The target is an HTH cro/C1-type domain-containing protein from Rhodobacterales, and the sequence used here may be just one domain of it. The binding site spans several helices, the loops beside them and a stretch of beta strand. The binder is a 74-residue minibinder.

Target sequence: MITGNQIRIARFALRWSVTELSEKSGVSVRTLKRIEATDSVPSASASTVQEIKKCLETSGIEFIGTPDDRPGIRIGEPKIPRA

Starting binder sequence: SGAGFFANAKFLPVPDDNGTYTNIPISEVLRSSEKRRRAREFLKTMLEIDSADPDSTLSPEDIEAIEEFIKELQ

All effects here are computational: the structures and outcomes come from prediction, not from an assay.

At the outset, the binder's second strand pairs with target I73 and I75, and its second helix lies over target I9, F12, A13 and R15. A binder loop running from D53 to L58 reaches target R11, V18, K33 and their neighbours, while binder F5 touches target N5 and D39. Each variant is made from the current lead, initially this starting design, and compared with it. Substitutions always refer to the binder.

The Y21I variant is predicted to bind more weakly than the current lead. In the second strand, tyrosine contacts target I9, A13, I73 and I75. Isoleucine keeps the backbone hydrogen bond to I73 and still touches I9 and I73, but loses A13 and I75. In this setting, the smaller side chain seems to cover less of the hydrophobic patch.

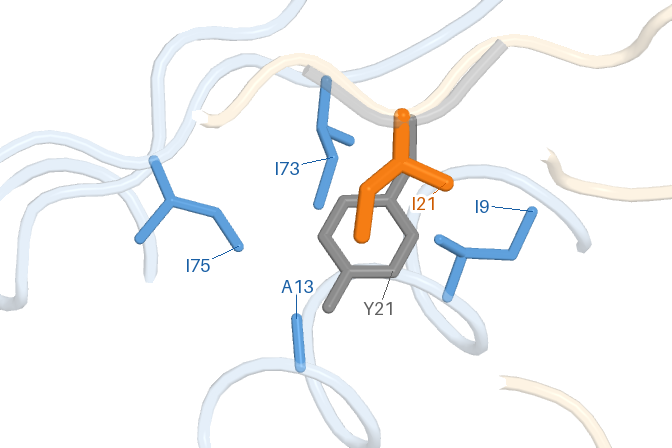
Y21I beside target I9, A13, I73 and I75, with the old side chain gray, the new one orange and target residues blue, as in all the close-ups. These views use one predicted model apiece and draw its polar contacts as dashes; the text goes by what most predictions agree on, which may be fewer bonds.

In silico, F5I together with D53I should lower affinity sharply. Both positions lie in loops: F5 rests against target N5 and D39, while D53 forms a salt bridge with target R11, touches S17 and hydrogen-bonds to the backbone of V18. The variant has no reliable predicted placement. Isoleucine cannot make the polar bonds of aspartate, a plausible cause, but the two substitutions cannot be judged separately.

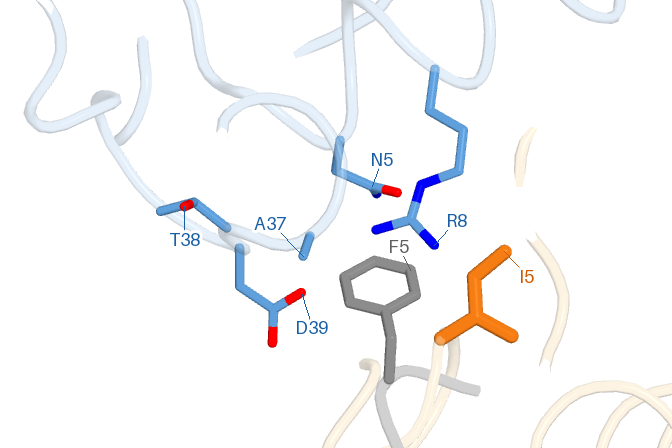
F5I with target N5, R8, A37, T38 and D39.

Compared with the current lead, the binder carrying L58H shows a large loss of predicted affinity. This loop leucine lies against target R8 and F12, and with histidine the binding geometry becomes uncertain. A polar, flat ring is probably a poor replacement for an aliphatic side chain fitted against F12.

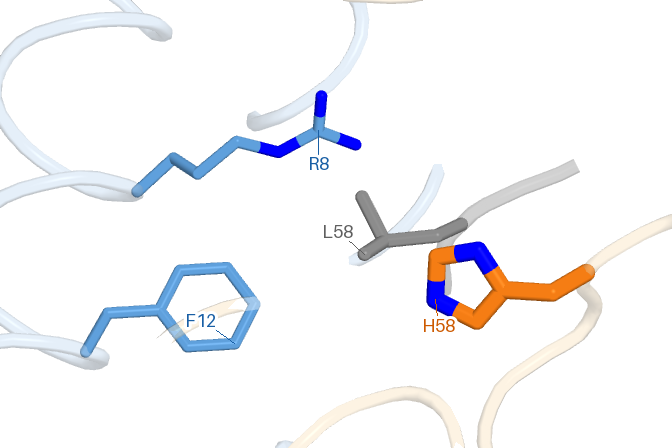
L58H laid onto the earlier design's pose, with target R8 and F12.

For F5M, the computed result is essentially no change from the current lead. Methionine preserves the contacts with target N5 and D39 and adds R8. The position apparently does not require an aromatic ring, but the extra contact brings no clear benefit, and phenylalanine stays.

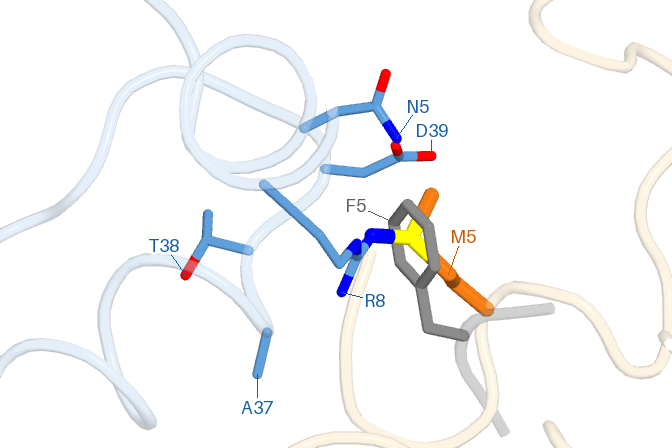
F5M with target N5, R8, A37, T38 and D39.

The variant combining Y21M and M46L is predicted to bind much worse. Methionine at 21 touches target A13, I73 and I75, but loses I9 and the backbone hydrogen bond to I73. In the second helix, leucine at 46 contacts target F12 just as methionine does. Weakened strand pairing could explain the drop, although M46L may also contribute.

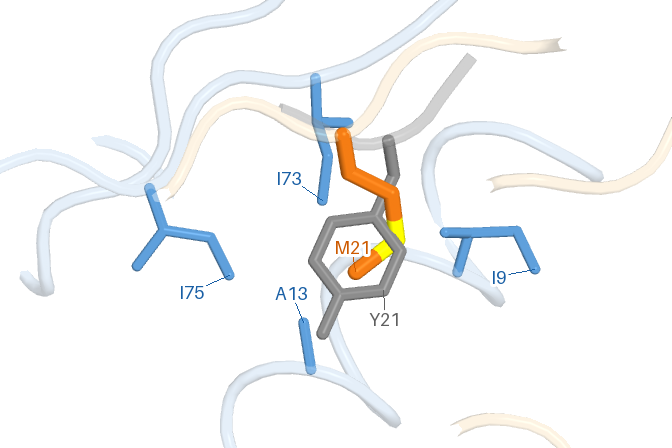
Y21M with target I9, A13, I73 and I75.

With T57K, the modelled binding is far weaker than that of the current lead. The loop threonine hydrogen-bonds to target R11 and sits against V18 and K33. The lysine variant cannot be placed with confidence. A long, positively charged side chain would plausibly be both crowded and repelled between R11 and K33.

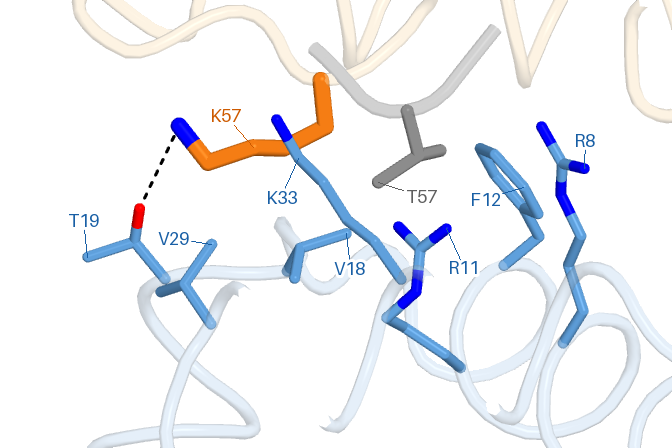
T57K with target R8, R11, F12, V18, T19, V29 and K33.

In silico, L58I should lower affinity for the target. Isoleucine keeps the contact with target F12 but loses R8, while binder F5 shifts from target N5 to R8. Since leucine and isoleucine are isomers, the result suggests that shape matters here as well as hydrophobicity: branching next to the backbone may fit less well.

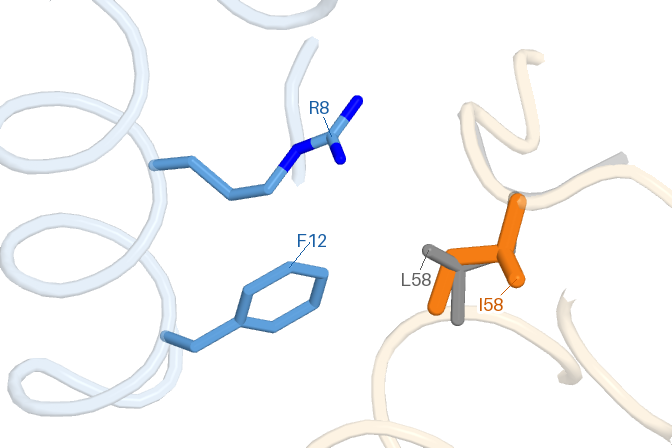
L58I with target R8 and F12.

Relative to the current lead, the binder carrying T20N loses predicted affinity. Threonine, in the second strand, touches target R74. Asparagine keeps that contact, adds a hydrogen bond to R74 and reaches I64, so the contacts do not explain the loss. One possibility is that threonine, which favors beta structure, supports the strand better.

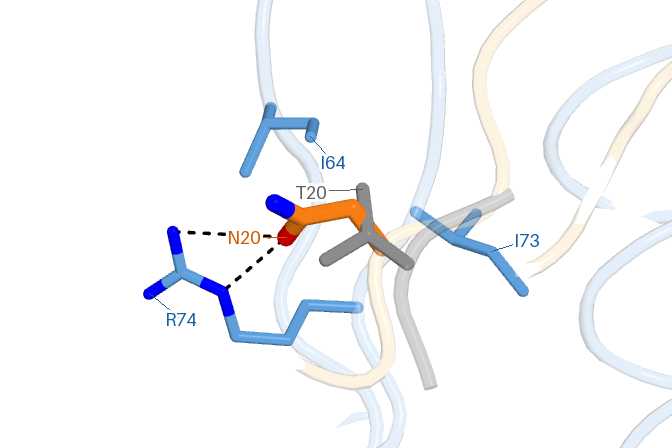
T20N with target I64, I73 and R74.

F6E is a computed step back from the current lead. The loop phenylalanine only grazes target R8. Glutamate ends up near target D39, and neighbouring binder F5 loses its contact with target N5. Repulsion between the two carboxylates is a likely cost, showing how a residue with little contact can still matter when it acquires a charge.

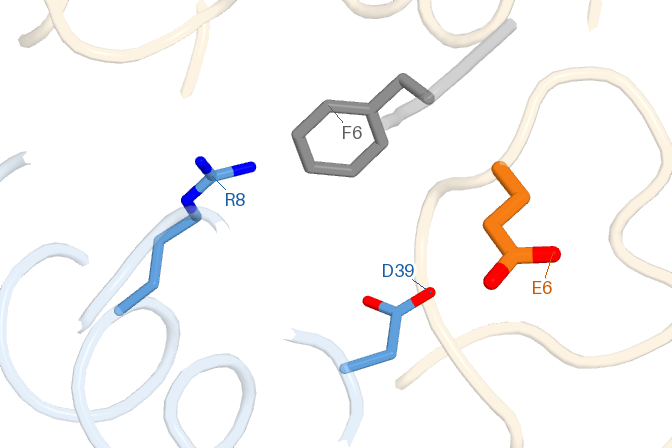
F6E with target R8 and D39.

The D53S variant is expected to bind the target worse. Serine gives up the salt bridge to target R11 and the hydrogen bond to the V18 backbone, and merely brushes S17, V18 and T19. Binder D50 also loses contact with target F12. A small polar group seems insufficient, presumably because it lacks the charge and reach of aspartate.

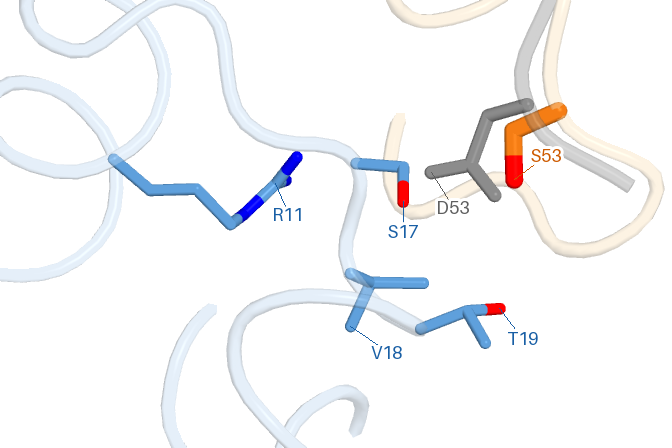
D53S with target R11, S17, V18 and T19.

The S56G variant and the current lead are predicted to bind about equally. The loop's backbone hydrogen bond to target K33 disappears, and glycine makes only slight contact with V18. New hydrogen bonds from binder T45 to target R15 and from binder T57 to target R8 may compensate. Serine is retained, though it appears dispensable.

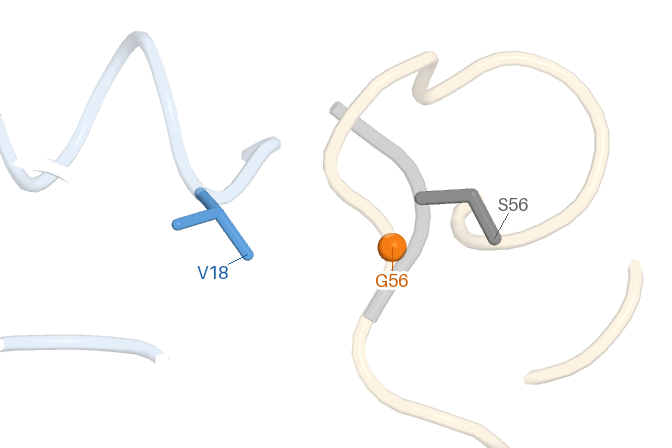
S56G with target V18.

In silico, T57V should raise affinity for the target. Valine has nearly the shape of threonine, with a methyl in place of the hydroxyl. It loses the hydrogen bond to target R11 and the contact with V18 but stays against K33, while binder F5 moves from target N5 to R8. The contacts alone do not account for the gain; perhaps the hydroxyl costs more to strip of water than its hydrogen bond repays. This variant becomes the current lead.

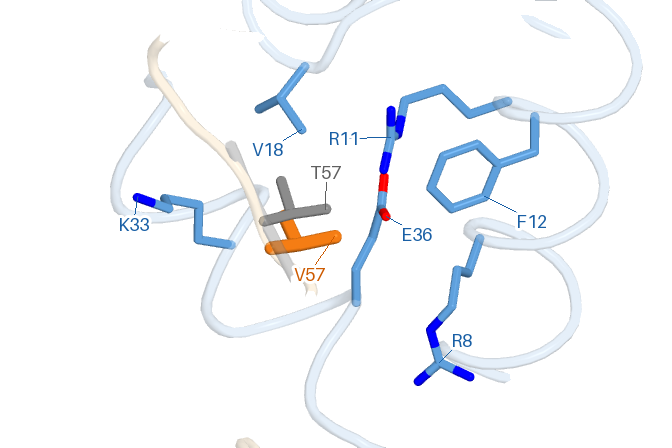
T57V with target R8, R11, F12, V18, K33 and E36.

Against this new lead, the binder carrying D53H shows a steep fall in predicted affinity. No dependable binding arrangement emerges to replace the one in which aspartate engages target R11, S17 and V18. Histidine is bulkier and lacks the negative charge. Together with the serine result, this points to a need for a compact carboxylate.

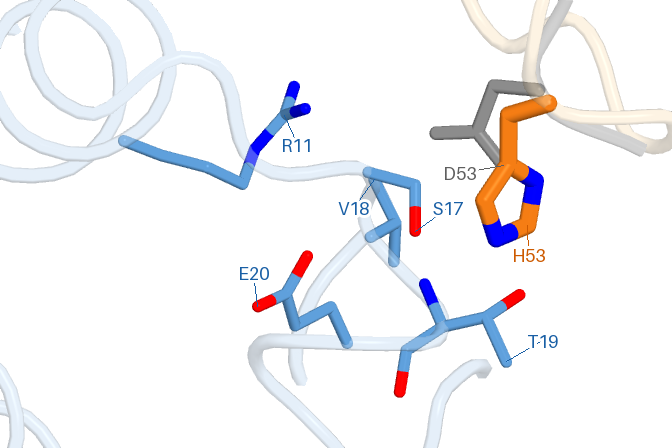
D53H laid onto the earlier design's pose, with target R11, S17, V18, T19 and E20.

V57D is a major regression in computed binding. Valine lies against target K33, and with aspartate the position of the binder is no longer well defined. Although R11 and K33 might seem to invite an acid, both charges have now fared badly here. The spot may be too enclosed for a charged group, and target E36 is also nearby.

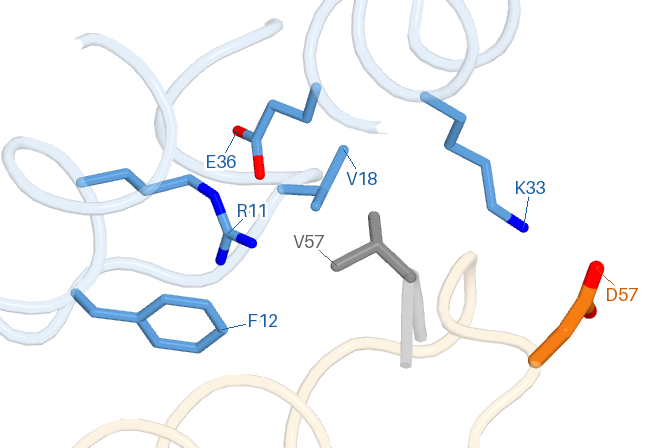
V57D laid onto the earlier design's pose, with target R11, F12, V18, K33 and E36.

The F5L variant is predicted to bind the target better. In the current lead, phenylalanine touches target R8 and D39. Leucine keeps R8 and exchanges D39 for A37 and T38. Its compact, branched side chain may nestle against this helix end better than a ring or the more flexible methionine. F5L is carried forward alongside T57V.

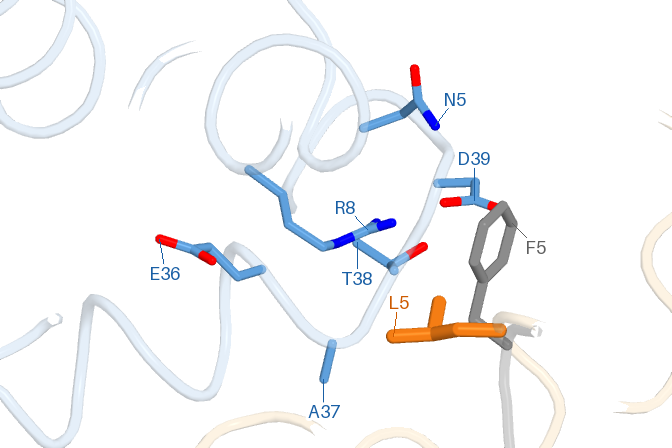
F5L with target N5, R8, E36, A37, T38 and D39.

With F6Y and Y21I together, the modelled binding is tighter than that of the current lead. F6 has no persistent target contact, whereas tyrosine lies against target R8 and hydrogen-bonds to it. Isoleucine at 21 keeps target I9, I73 and the backbone pairing, trading A13 for I75, and binder V57 gains contact with target E36. Because Y21I alone was unfavorable earlier, it is tempting to credit tyrosine at 6, but the background has changed and F6Y is not tested alone. Both substitutions join the lead.

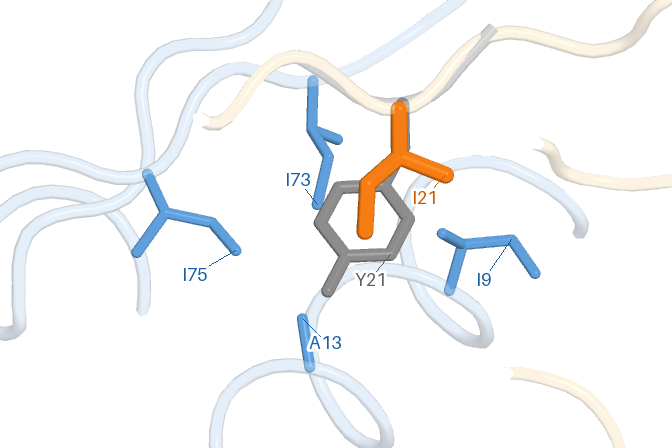
Y21I with target I9, A13, I73 and I75.

In silico, I21Y combined with F42W should reduce affinity. Tyrosine regains target A13 and loses I75, while tryptophan, in the second helix, touches the same I9, F12 and A13 as phenylalanine. Elsewhere, contacts rearrange, and binder L5, V57 and L58 lose target T38, E36 and F12, respectively. Two larger rings on one patch may shift the binder, though neither can be blamed individually.

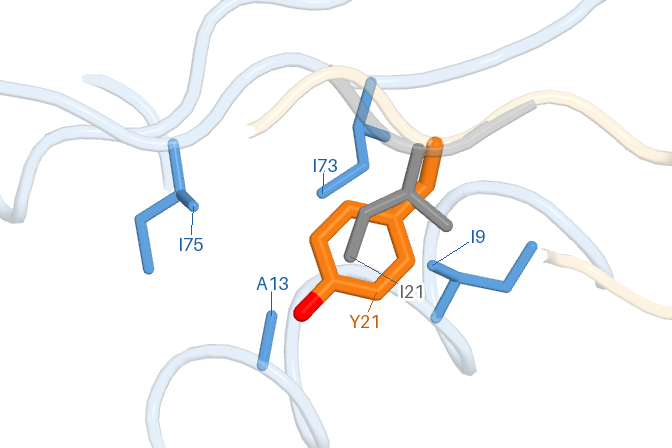
I21Y with target I9, A13, I73 and I75.

In comparison with the current lead, the binder carrying V57T shows a loss of predicted affinity. Threonine recovers its hydrogen bond to target R11 and its contact with V18, but gives up K33 and E36. Valine thus outperforms threonine in two backgrounds, supporting the idea that a small nonpolar side chain suits this spot better than a hydrogen-bonding one.

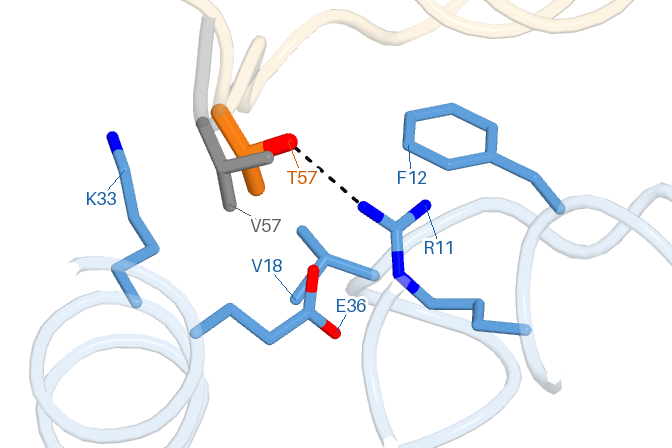
V57T with target R11, F12, V18, K33 and E36.

For I49V, the prediction is about level with the current lead. Valine, in the second helix, still contacts target F12 and R15, although binder V57 loses its contact with target E36. The extra carbon of isoleucine appears to matter little, and with no gain from removing it, the lead is unchanged.

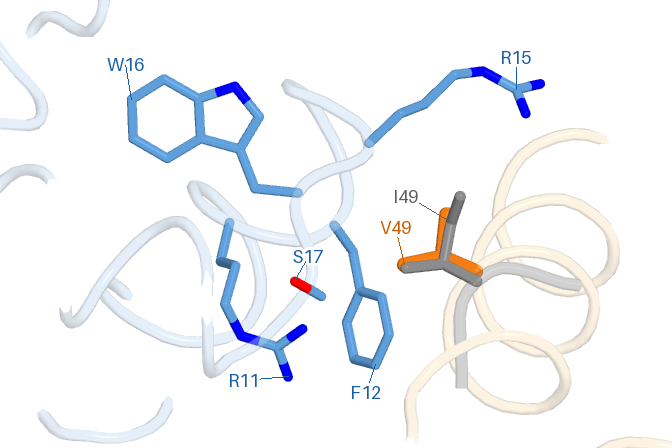
I49V with target R11, F12, R15, W16 and S17.

The best design overall carries F5L, F6Y, Y21I and T57V. It has a confidently modelled interface and is predicted to bind far better than the starting design.

Final binder sequence: SGAGLYANAKFLPVPDDNGTITNIPISEVLRSSEKRRRAREFLKTMLEIDSADPDSVLSPEDIEAIEEFIKELQ

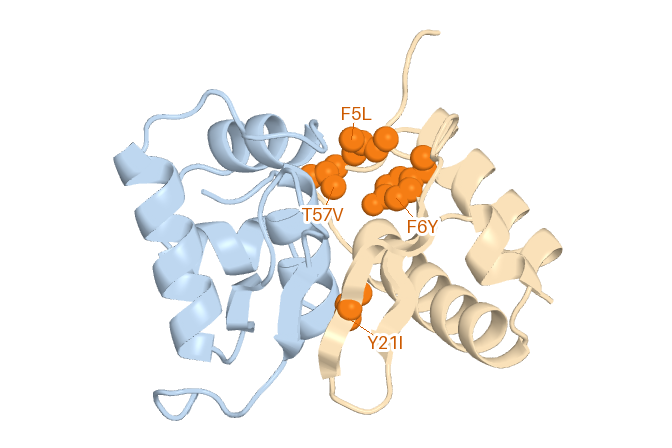
The whole final complex, with the target pale blue, the binder pale orange and the side chains that differ from the start shown as orange spheres.

For this target, the predictions favor a hydrophobic centre with precisely placed polar groups around it. Binder I21, F42, M46, I49 and L58 cover the surface formed by target I9, F12, A13, I73 and I75, while the backbones of binder G19 and I21 pair with the target strand. Position 58 does best with leucine, position 49 tolerates valine, and threonine is preferred to asparagine at 20. The choice between isoleucine and tyrosine at 21 appears to depend on the surrounding residues.

Around that centre, the predictions favor aspartate at binder position 53 to engage target R11 and the V18 backbone, and valine at 57 against target K33. Near target R8, they favor leucine at 5 and, at least in combination with I21, tyrosine at 6. Binder T45 and E48 also make polar bonds to target R15 in the final model, though neither was varied.

The changes to avoid, by these predictions, are removing the carboxylate at 53, placing either charge at 57, histidine at 58, glutamate at 6 near target D39, and the pairings Y21M with M46L and I21Y with F42W. An added hydrogen bond is no guarantee of better predicted binding, as positions 20 and 57 both show.